# A minibinder against D,D-heptose 1,7-bisphosphate phosphatase

The target was D,D-heptose 1,7-bisphosphate phosphatase from Ignavibacteria.

Target sequence: MPIPTIFLDRDGTINNDPGYLSDPKSVTLIEGAGAGIKLLKDAGFLIVVVSNQSGIARGLMTADDVNKVNARINQLLEIYYNTSVDHFFYCPHHEDFGGKEACGCRKPGTGMLEEAVEKFDIDKTASWMVGDSTADIMAAKNFGIRSILVQTGNGREHFSVLQEQNKLPNFTCLNLFDSAKVILKYKSGVFDC

Starting binder sequence: SEEEKARLLRAFRRVVEAEFRRAAEREGLSYDPEIARKVLAGEPVSEEDFDRFFQVPYLPDRVMQRLIPRFDEPFQRALEELERAQ

Predicted structure:
């Protein structure tokens, strides 16, 4: 059975973003992220993180640093919320620091989403992208899945950009918990559109 | 050891559970297992029942946001001490 999947941005959606986060001791979860992930997992969604981690290309952190931060996020989720992210994808590239022509993974590109489909039997028609930036929303549009822009992280500023470009997400939500509510409401047919 | 880690986690979970129970009582919230089952399965429910369900799950997050800063450092120190003892 194909699995409905929630693709999540990491920084600004799950955890607060201090800029080039490399120290797991500095990880803090955004309000609503843990409860939101718990609800979506309980409802049967696969939870897959897809993040741009250009700090690697910039020489500010290593792949191991990214792996440790991701492990700490899951540790917080497991210990305090009894839930977890099922898989983390990240893109280490940036066009200014290592030829964009070789990179298909950096959002708004769809390479990480495509890799997830190859790895998991994903039901795209029941799947969503949730993130705080234009890159997240455009990756979802390019991939052909529904999208939610959260207002945590960069979401308020990026909403204006998307509105001006006539590229709005399917929904805007306050945070990941509010996103989970919208997704479950949509799934149950309670949503009034 | 793994048993010591499990005991530590269970002790922490009891504190969280007590704090959640007190907070839920103050808010007048109750959990309806059948509404929860329907919402999580994607079965039809009234909008009122849907909204009532979501008050309960959000409450644990609010409790956790207050508790994690207070308890995580001692918890991590205890885990590190258990790992060094190996």

All structures and binding effects described here were predicted by computation, not measured in a laboratory.

## Around the target's Tyr80 and Tyr81

With Glu47Ser, Phe50Lys, Asp61Ser and Met64Asn, the binder likely ranked far below the starting design. Its Glu47 had formed a salt bridge with target Lys185, Phe50 had rested on target Leu184 and nearby lysines, Asp61 had hydrogen-bonded to target Gly32, Ala35 and Tyr81, and Met64 had lain against target Tyr80 and Tyr81. No reliable pose emerged, so the cause remained open.

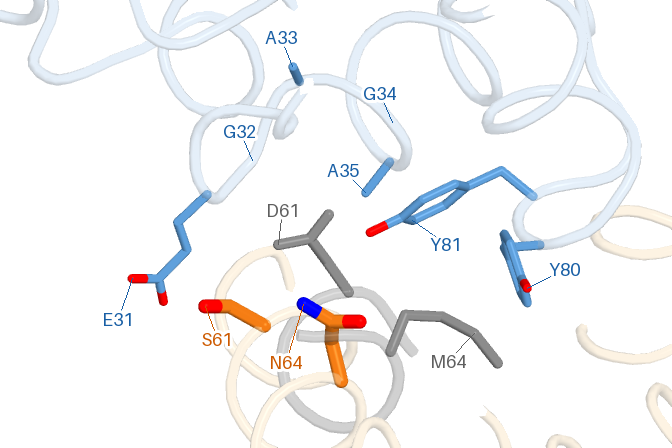
Asp61Ser and Met64Asn overlaid on the earlier pose near target Gly32, Tyr80 and Tyr81, with old side chains gray, new ones orange and target residues blue. These views use one predicted model apiece and draw its polar contacts as dashes; the text goes by what most predictions agree on, which may be fewer bonds.

With Glu4Leu and Met64Asn applied, binding was presumably much enhanced. Binder Asn64 kept methionine's packing against target Tyr80 and Tyr81 and added a hydrogen bond to the Tyr80 backbone, while binder Pro60 settled against Tyr81. Position 4 made no lasting contact, so the amide was the likelier contributor. This became the working design.

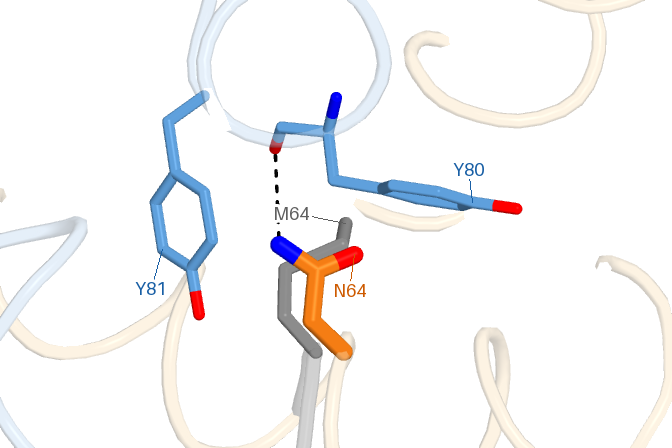
Met64Asn beside target Tyr80 and Tyr81.

With Glu43Ala, Phe54Tyr, Gln65Pro and Ile68Thr, predicted binding weakened sharply. The variant could not be placed reliably. Binder Phe54 had covered a largely nonpolar patch around target Leu39, Gln65 had hydrogen-bonded to target Glu31, and Ile68 had leaned on target Tyr80. Proline, which lacks a backbone NH, may have disrupted the binder's third helix.

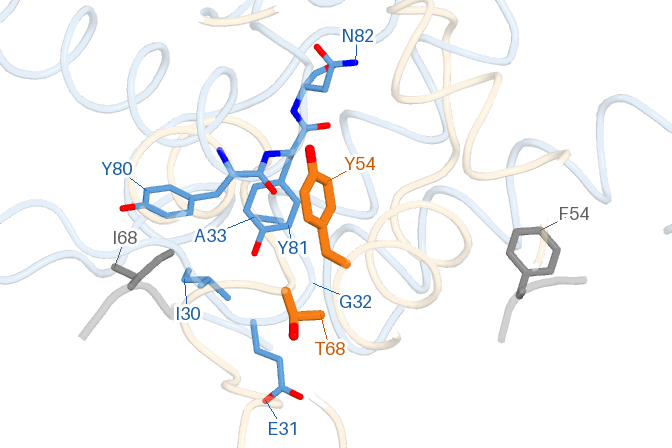
Phe54Tyr and Ile68Thr overlaid on the earlier pose, with target Glu31, Tyr80 and Tyr81.

As a result of Ala6Glu, Ala41Asn, Glu47Asp and Asn64Ala, computed affinity decreased. Binder Ala64 still touched target Tyr81 but lost both the packing and the hydrogen bond at Tyr80. The other replacements made slight contact at most, which suggested that the missing amide mattered.

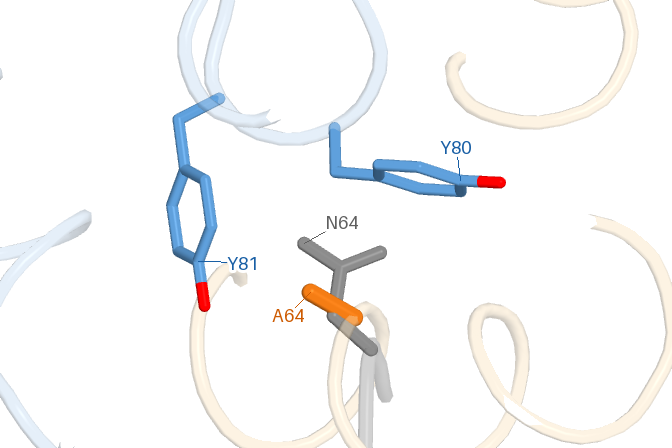
Asn64Ala beside target Tyr80 and Tyr81.

In the Gln65Pro and Glu80Phe variant, the modelled association was far weaker than in the working design. No dependable pose was found. Binder Glu80 had only grazed target Lys25, whereas proline at 65 again removed the side chain that bonded to target Glu31 and probably strained the helix.

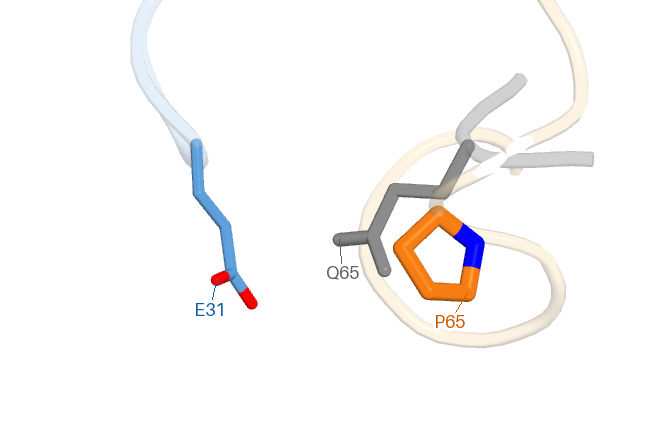
Gln65Pro overlaid on the earlier pose beside target Glu31.

In the Glu25Arg and Asn64Lys variant, the predicted interaction was greatly weakened. Binder Glu25 had lain outside the interface, so suspicion fell on position 64. A long, charged lysine may have fitted poorly where the compact amide met the target's tyrosines, although no credible pose was available to show it.

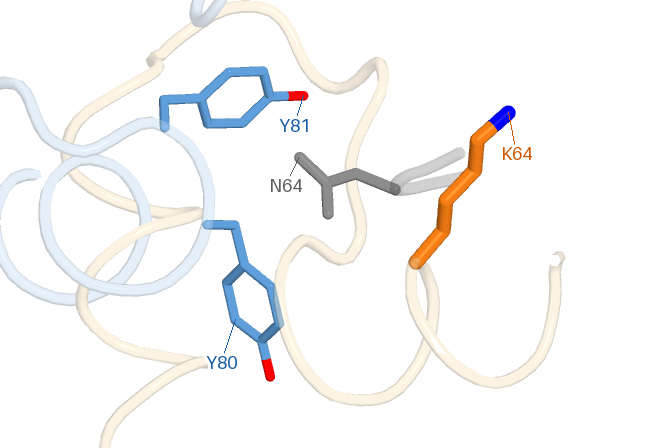
Asn64Lys overlaid on the earlier pose beside target Tyr80 and Tyr81.

## The Leu39 patch and the Glu31 loop of the target

With Phe54Asp, Asp61Met, Phe71Tyr and Gln76Tyr, the binder likely ranked far below the working design. Its pose was uncertain. Aspartate put a charge where binder Phe54 had packed against target Leu39, Phe177, Lys181 and Leu184, and methionine lacked the hydrogen-bonding group of binder Asp61. Either could have been costly, as could the loss of binder Gln76 beside target Arg72.

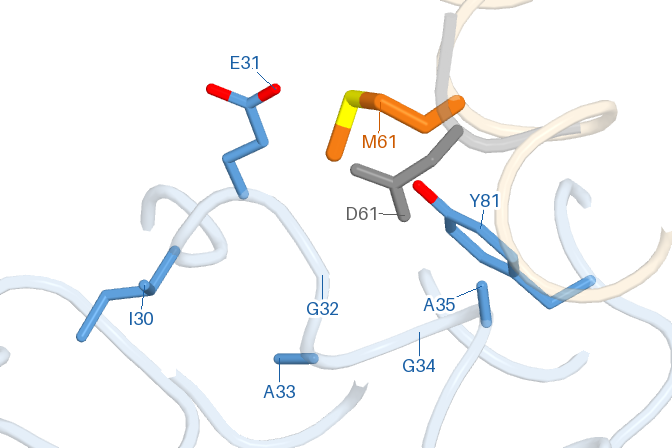
Asp61Met overlaid on the earlier pose near target Glu31, Gly32, Ala35 and Tyr81.

With Phe12Tyr and Phe54Asp applied, binding was presumably much reduced. Binder Asp54 formed a salt bridge with target Lys181 but abandoned Leu39, Phe177 and Leu184. Binder Tyr12 lost phenylalanine's hold on target Ile79 and Tyr80. The new ion pair apparently could not repay the lost nonpolar packing.

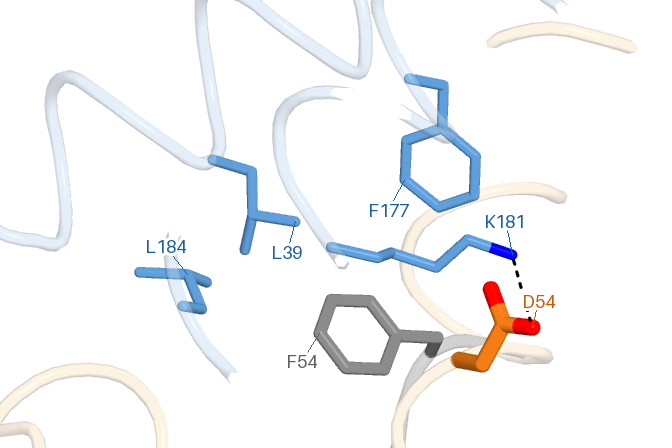
Phe54Asp among target Leu39, Phe177, Lys181 and Leu184.

With Arg10Ala, Val16Arg, Phe50Glu and Asp61Asn, computed binding weakened severely. Binder Arg10 had made no lasting contact, Val16 had touched target Tyr80, Phe50 had rested on target Leu184 and Lys185, and Asp61 had sat beside target Glu31. Without a trustworthy pose, the contacts offered no explanation.

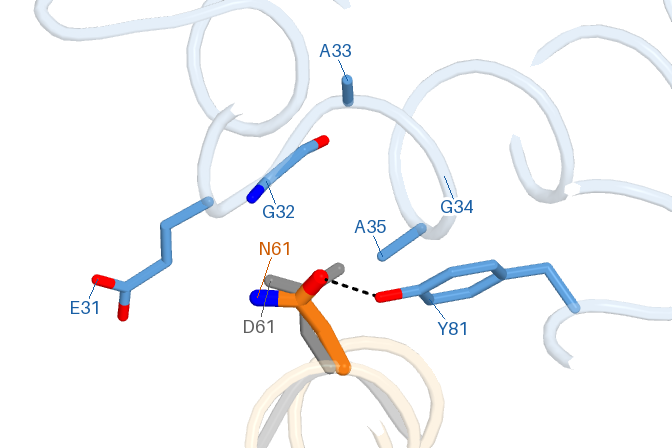
Asp61Asn near target Glu31, Gly32, Ala35 and Tyr81.

After Leu9Ile, Arg13Lys, Glu43Gln and Phe54Tyr, predicted affinity held about level. Binder Tyr54 retained target Leu39, Phe177 and Lys181, though not Leu184, so the patch seemed to accept another aromatic ring. Binder Ile9 withdrew from target Ile79 as binder Lys13 moved against it. The working design was kept.

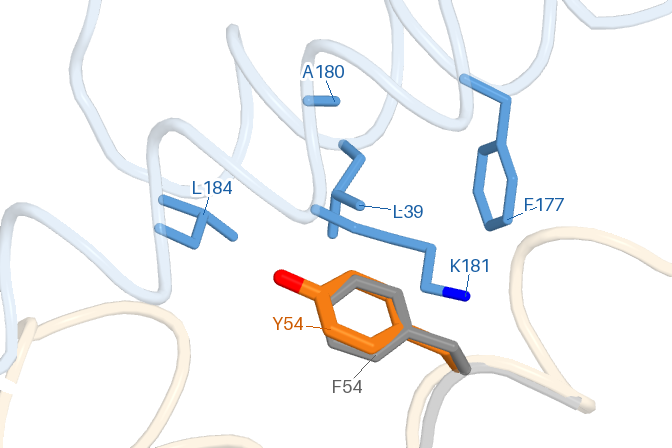
Phe54Tyr among target Leu39, Phe177, Lys181 and Leu184.

In the Ser30Thr, Phe50Glu, Pro57Ala and Asp61Asn variant, the modelled association was far stronger than in the working design. Binder Asn61 kept the hydrogen bond to the backbone of target Gly32 and, though it gave up Ala35 and Tyr81, no longer set a negative charge beside Glu31. Binder Ala57 preserved proline's contacts with target Leu39 and Phe177 and may have steadied the helix. Binder Glu50 only brushed target Lys185, and Thr30 stayed clear of the interface.

Phe50Glu and Asp61Asn had also appeared together in a design that fared poorly, so their effect seemed to depend on the accompanying replacements. The whole set was carried forward as the working design.

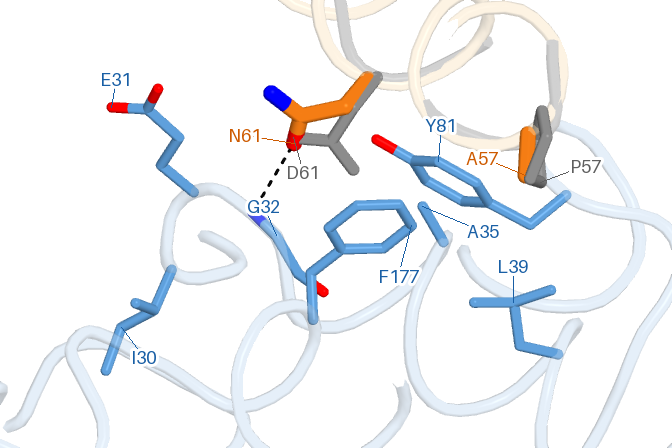
Asp61Asn and Pro57Ala with target Glu31, Gly32, Leu39 and Phe177.

In the Asn61Met and Gln76Asn variant, the predicted interaction was weakened. Binder Met61 still lay against target Glu31 but lost the bond to Gly32, suggesting that removing the charge was not enough without a hydrogen-bonding group. Position 76 remained marginal, and binder Phe12 slipped off target Ile79 and Tyr80.

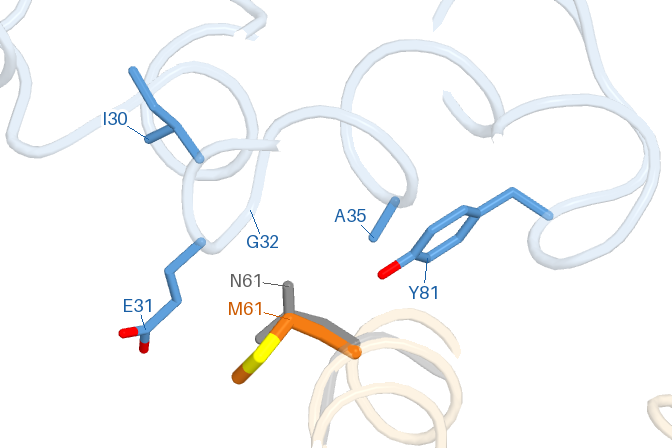
Asn61Met near target Glu31, Gly32 and Tyr81.

With Phe54Ile and Asn61Gly, the binder likely ranked far below the working design. Its Ile54 reached target Phe177 and Lys181 but neither Leu39 nor Leu184, and its Ala57 also left the patch. Glycine lost the bond to target Gly32 and probably loosened the helix. New polar contacts with target Tyr80 and Lys25 apparently did not compensate.

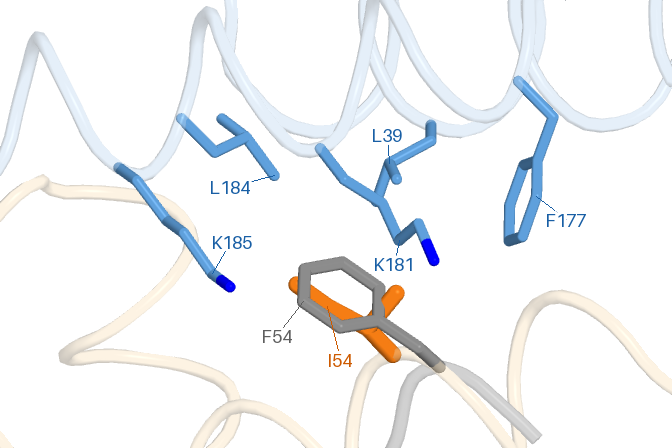
Phe54Ile among target Leu39, Phe177, Lys181 and Leu184.

## The flanks, near the target's Lys187 and Ile79

With Leu40Phe, Gly42Lys, Pro60Val and Gln76Glu applied, binding was presumably reduced. Binder Phe40 extended to target Leu39 and Leu184, Lys42 hydrogen-bonded to the target backbone around Leu184, Val60 reached target Ala35, and Glu76 paired with target Arg72. However, the backbone bond from binder position 40 to target Lys187 disappeared, and binder Phe12 left target Ile79 and Tyr80. These losses may have outweighed the additions.

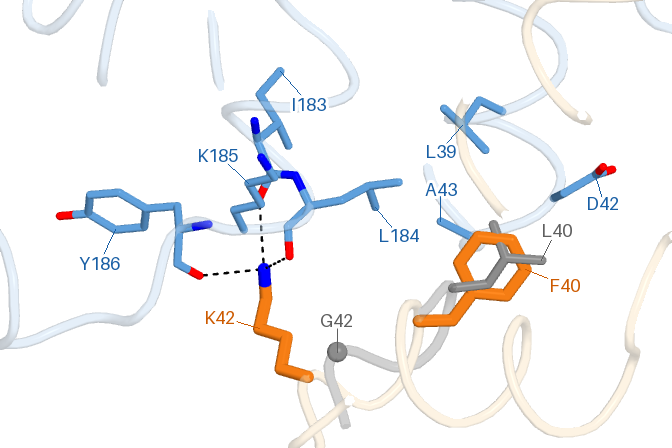
Leu40Phe and Gly42Lys near target Leu39, Asp42, Ala43 and Leu184.

With Leu9Glu, Phe20Met, Phe54Met and Gln65Met, computed binding weakened. Binder Met54 kept target Leu39 and Lys181 but not Phe177 or Leu184, so a flexible chain seemed an incomplete substitute for a ring. Binder Glu9 scarcely reached target Ile79, a nonpolar side chain on which leucine had rested. Positions 20 and 65 had made only slight contact.

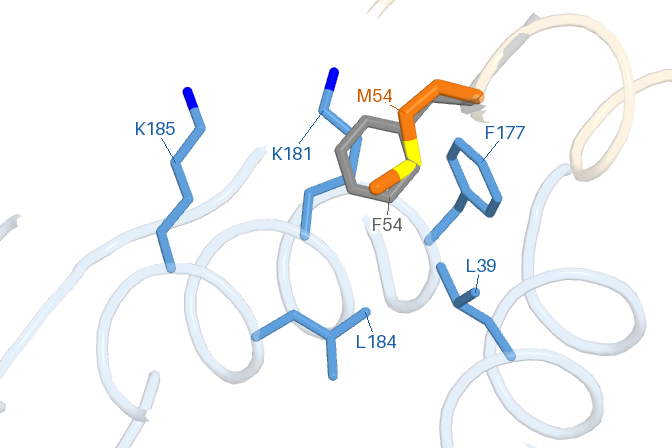
Phe54Met among target Leu39, Phe177, Lys181 and Leu184.

As a result of Ser1Gly, Val16Arg, Ala24Leu and Phe75Ile, predicted affinity increased. Binder Arg16 kept valine's packing on target Tyr80 and was long enough to donate a hydrogen bond to the backbone of target Ile79. Binder Asp72 also gained a backbone hydrogen bond with Tyr80. These gains plausibly outweighed the looser fit of binder Ile75 on Ile79 and some lost packing at target Leu39 and Phe177. Positions 1 and 24 stayed outside the interface. Val16Arg had earlier belonged to a much poorer design, so context again seemed important. All these replacements were retained.

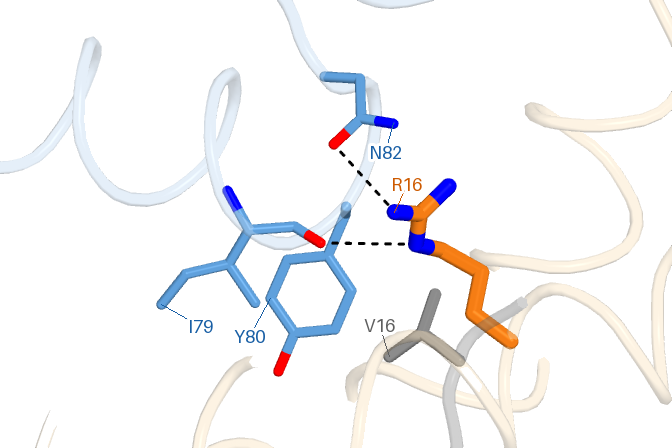
Val16Arg beside target Ile79, Tyr80 and Asn82.

## The interface as a whole

That design was the best overall, with a confidently modelled interface and far stronger predicted binding than the starting design.

Final binder sequence: GEELKARLLRAFRRVREAEFRRALEREGLTYDPEIARKVLAGEPVSEEDEDRFFQVAYLPNRVNQRLIPRFDEPIQRALEELERAQ

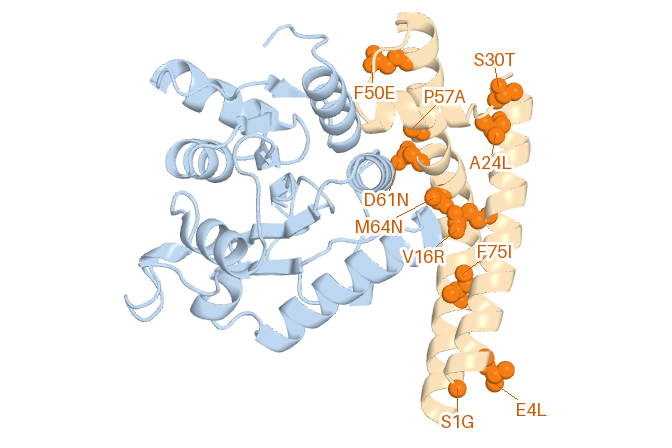
The final complex, with the target pale blue, the binder pale orange and side chains that differ from the start as orange spheres.

Around target Ile79, Tyr80 and Tyr81, the predictions favored nonpolar packing combined with hydrogen bonds to the backbone. Binder Leu9, Phe12, Pro60 and Ile68 supplied packing, Asn64 and Arg16 did both, and Asp72 linked Tyr80 with target Arg72.

On the patch around target Leu39 and Leu184, they favored an aromatic ring at binder position 54, supported by Phe53, with Ala57 and Tyr58 against target Phe177. Binder Leu40 held the edge at target Asp42, Ala43 and Lys187. Beside target Glu31, they favored a neutral amide at binder position 61 that could bond to target Gly32.

The predictions disfavored binder designs with aspartate or an aliphatic side chain at 54, methionine or glycine at 61, alanine or lysine at 64, or proline at 65, as well as added contacts that came at the expense of Phe12's packing. Because replacements were always tested in groups, these preferences remained inferences.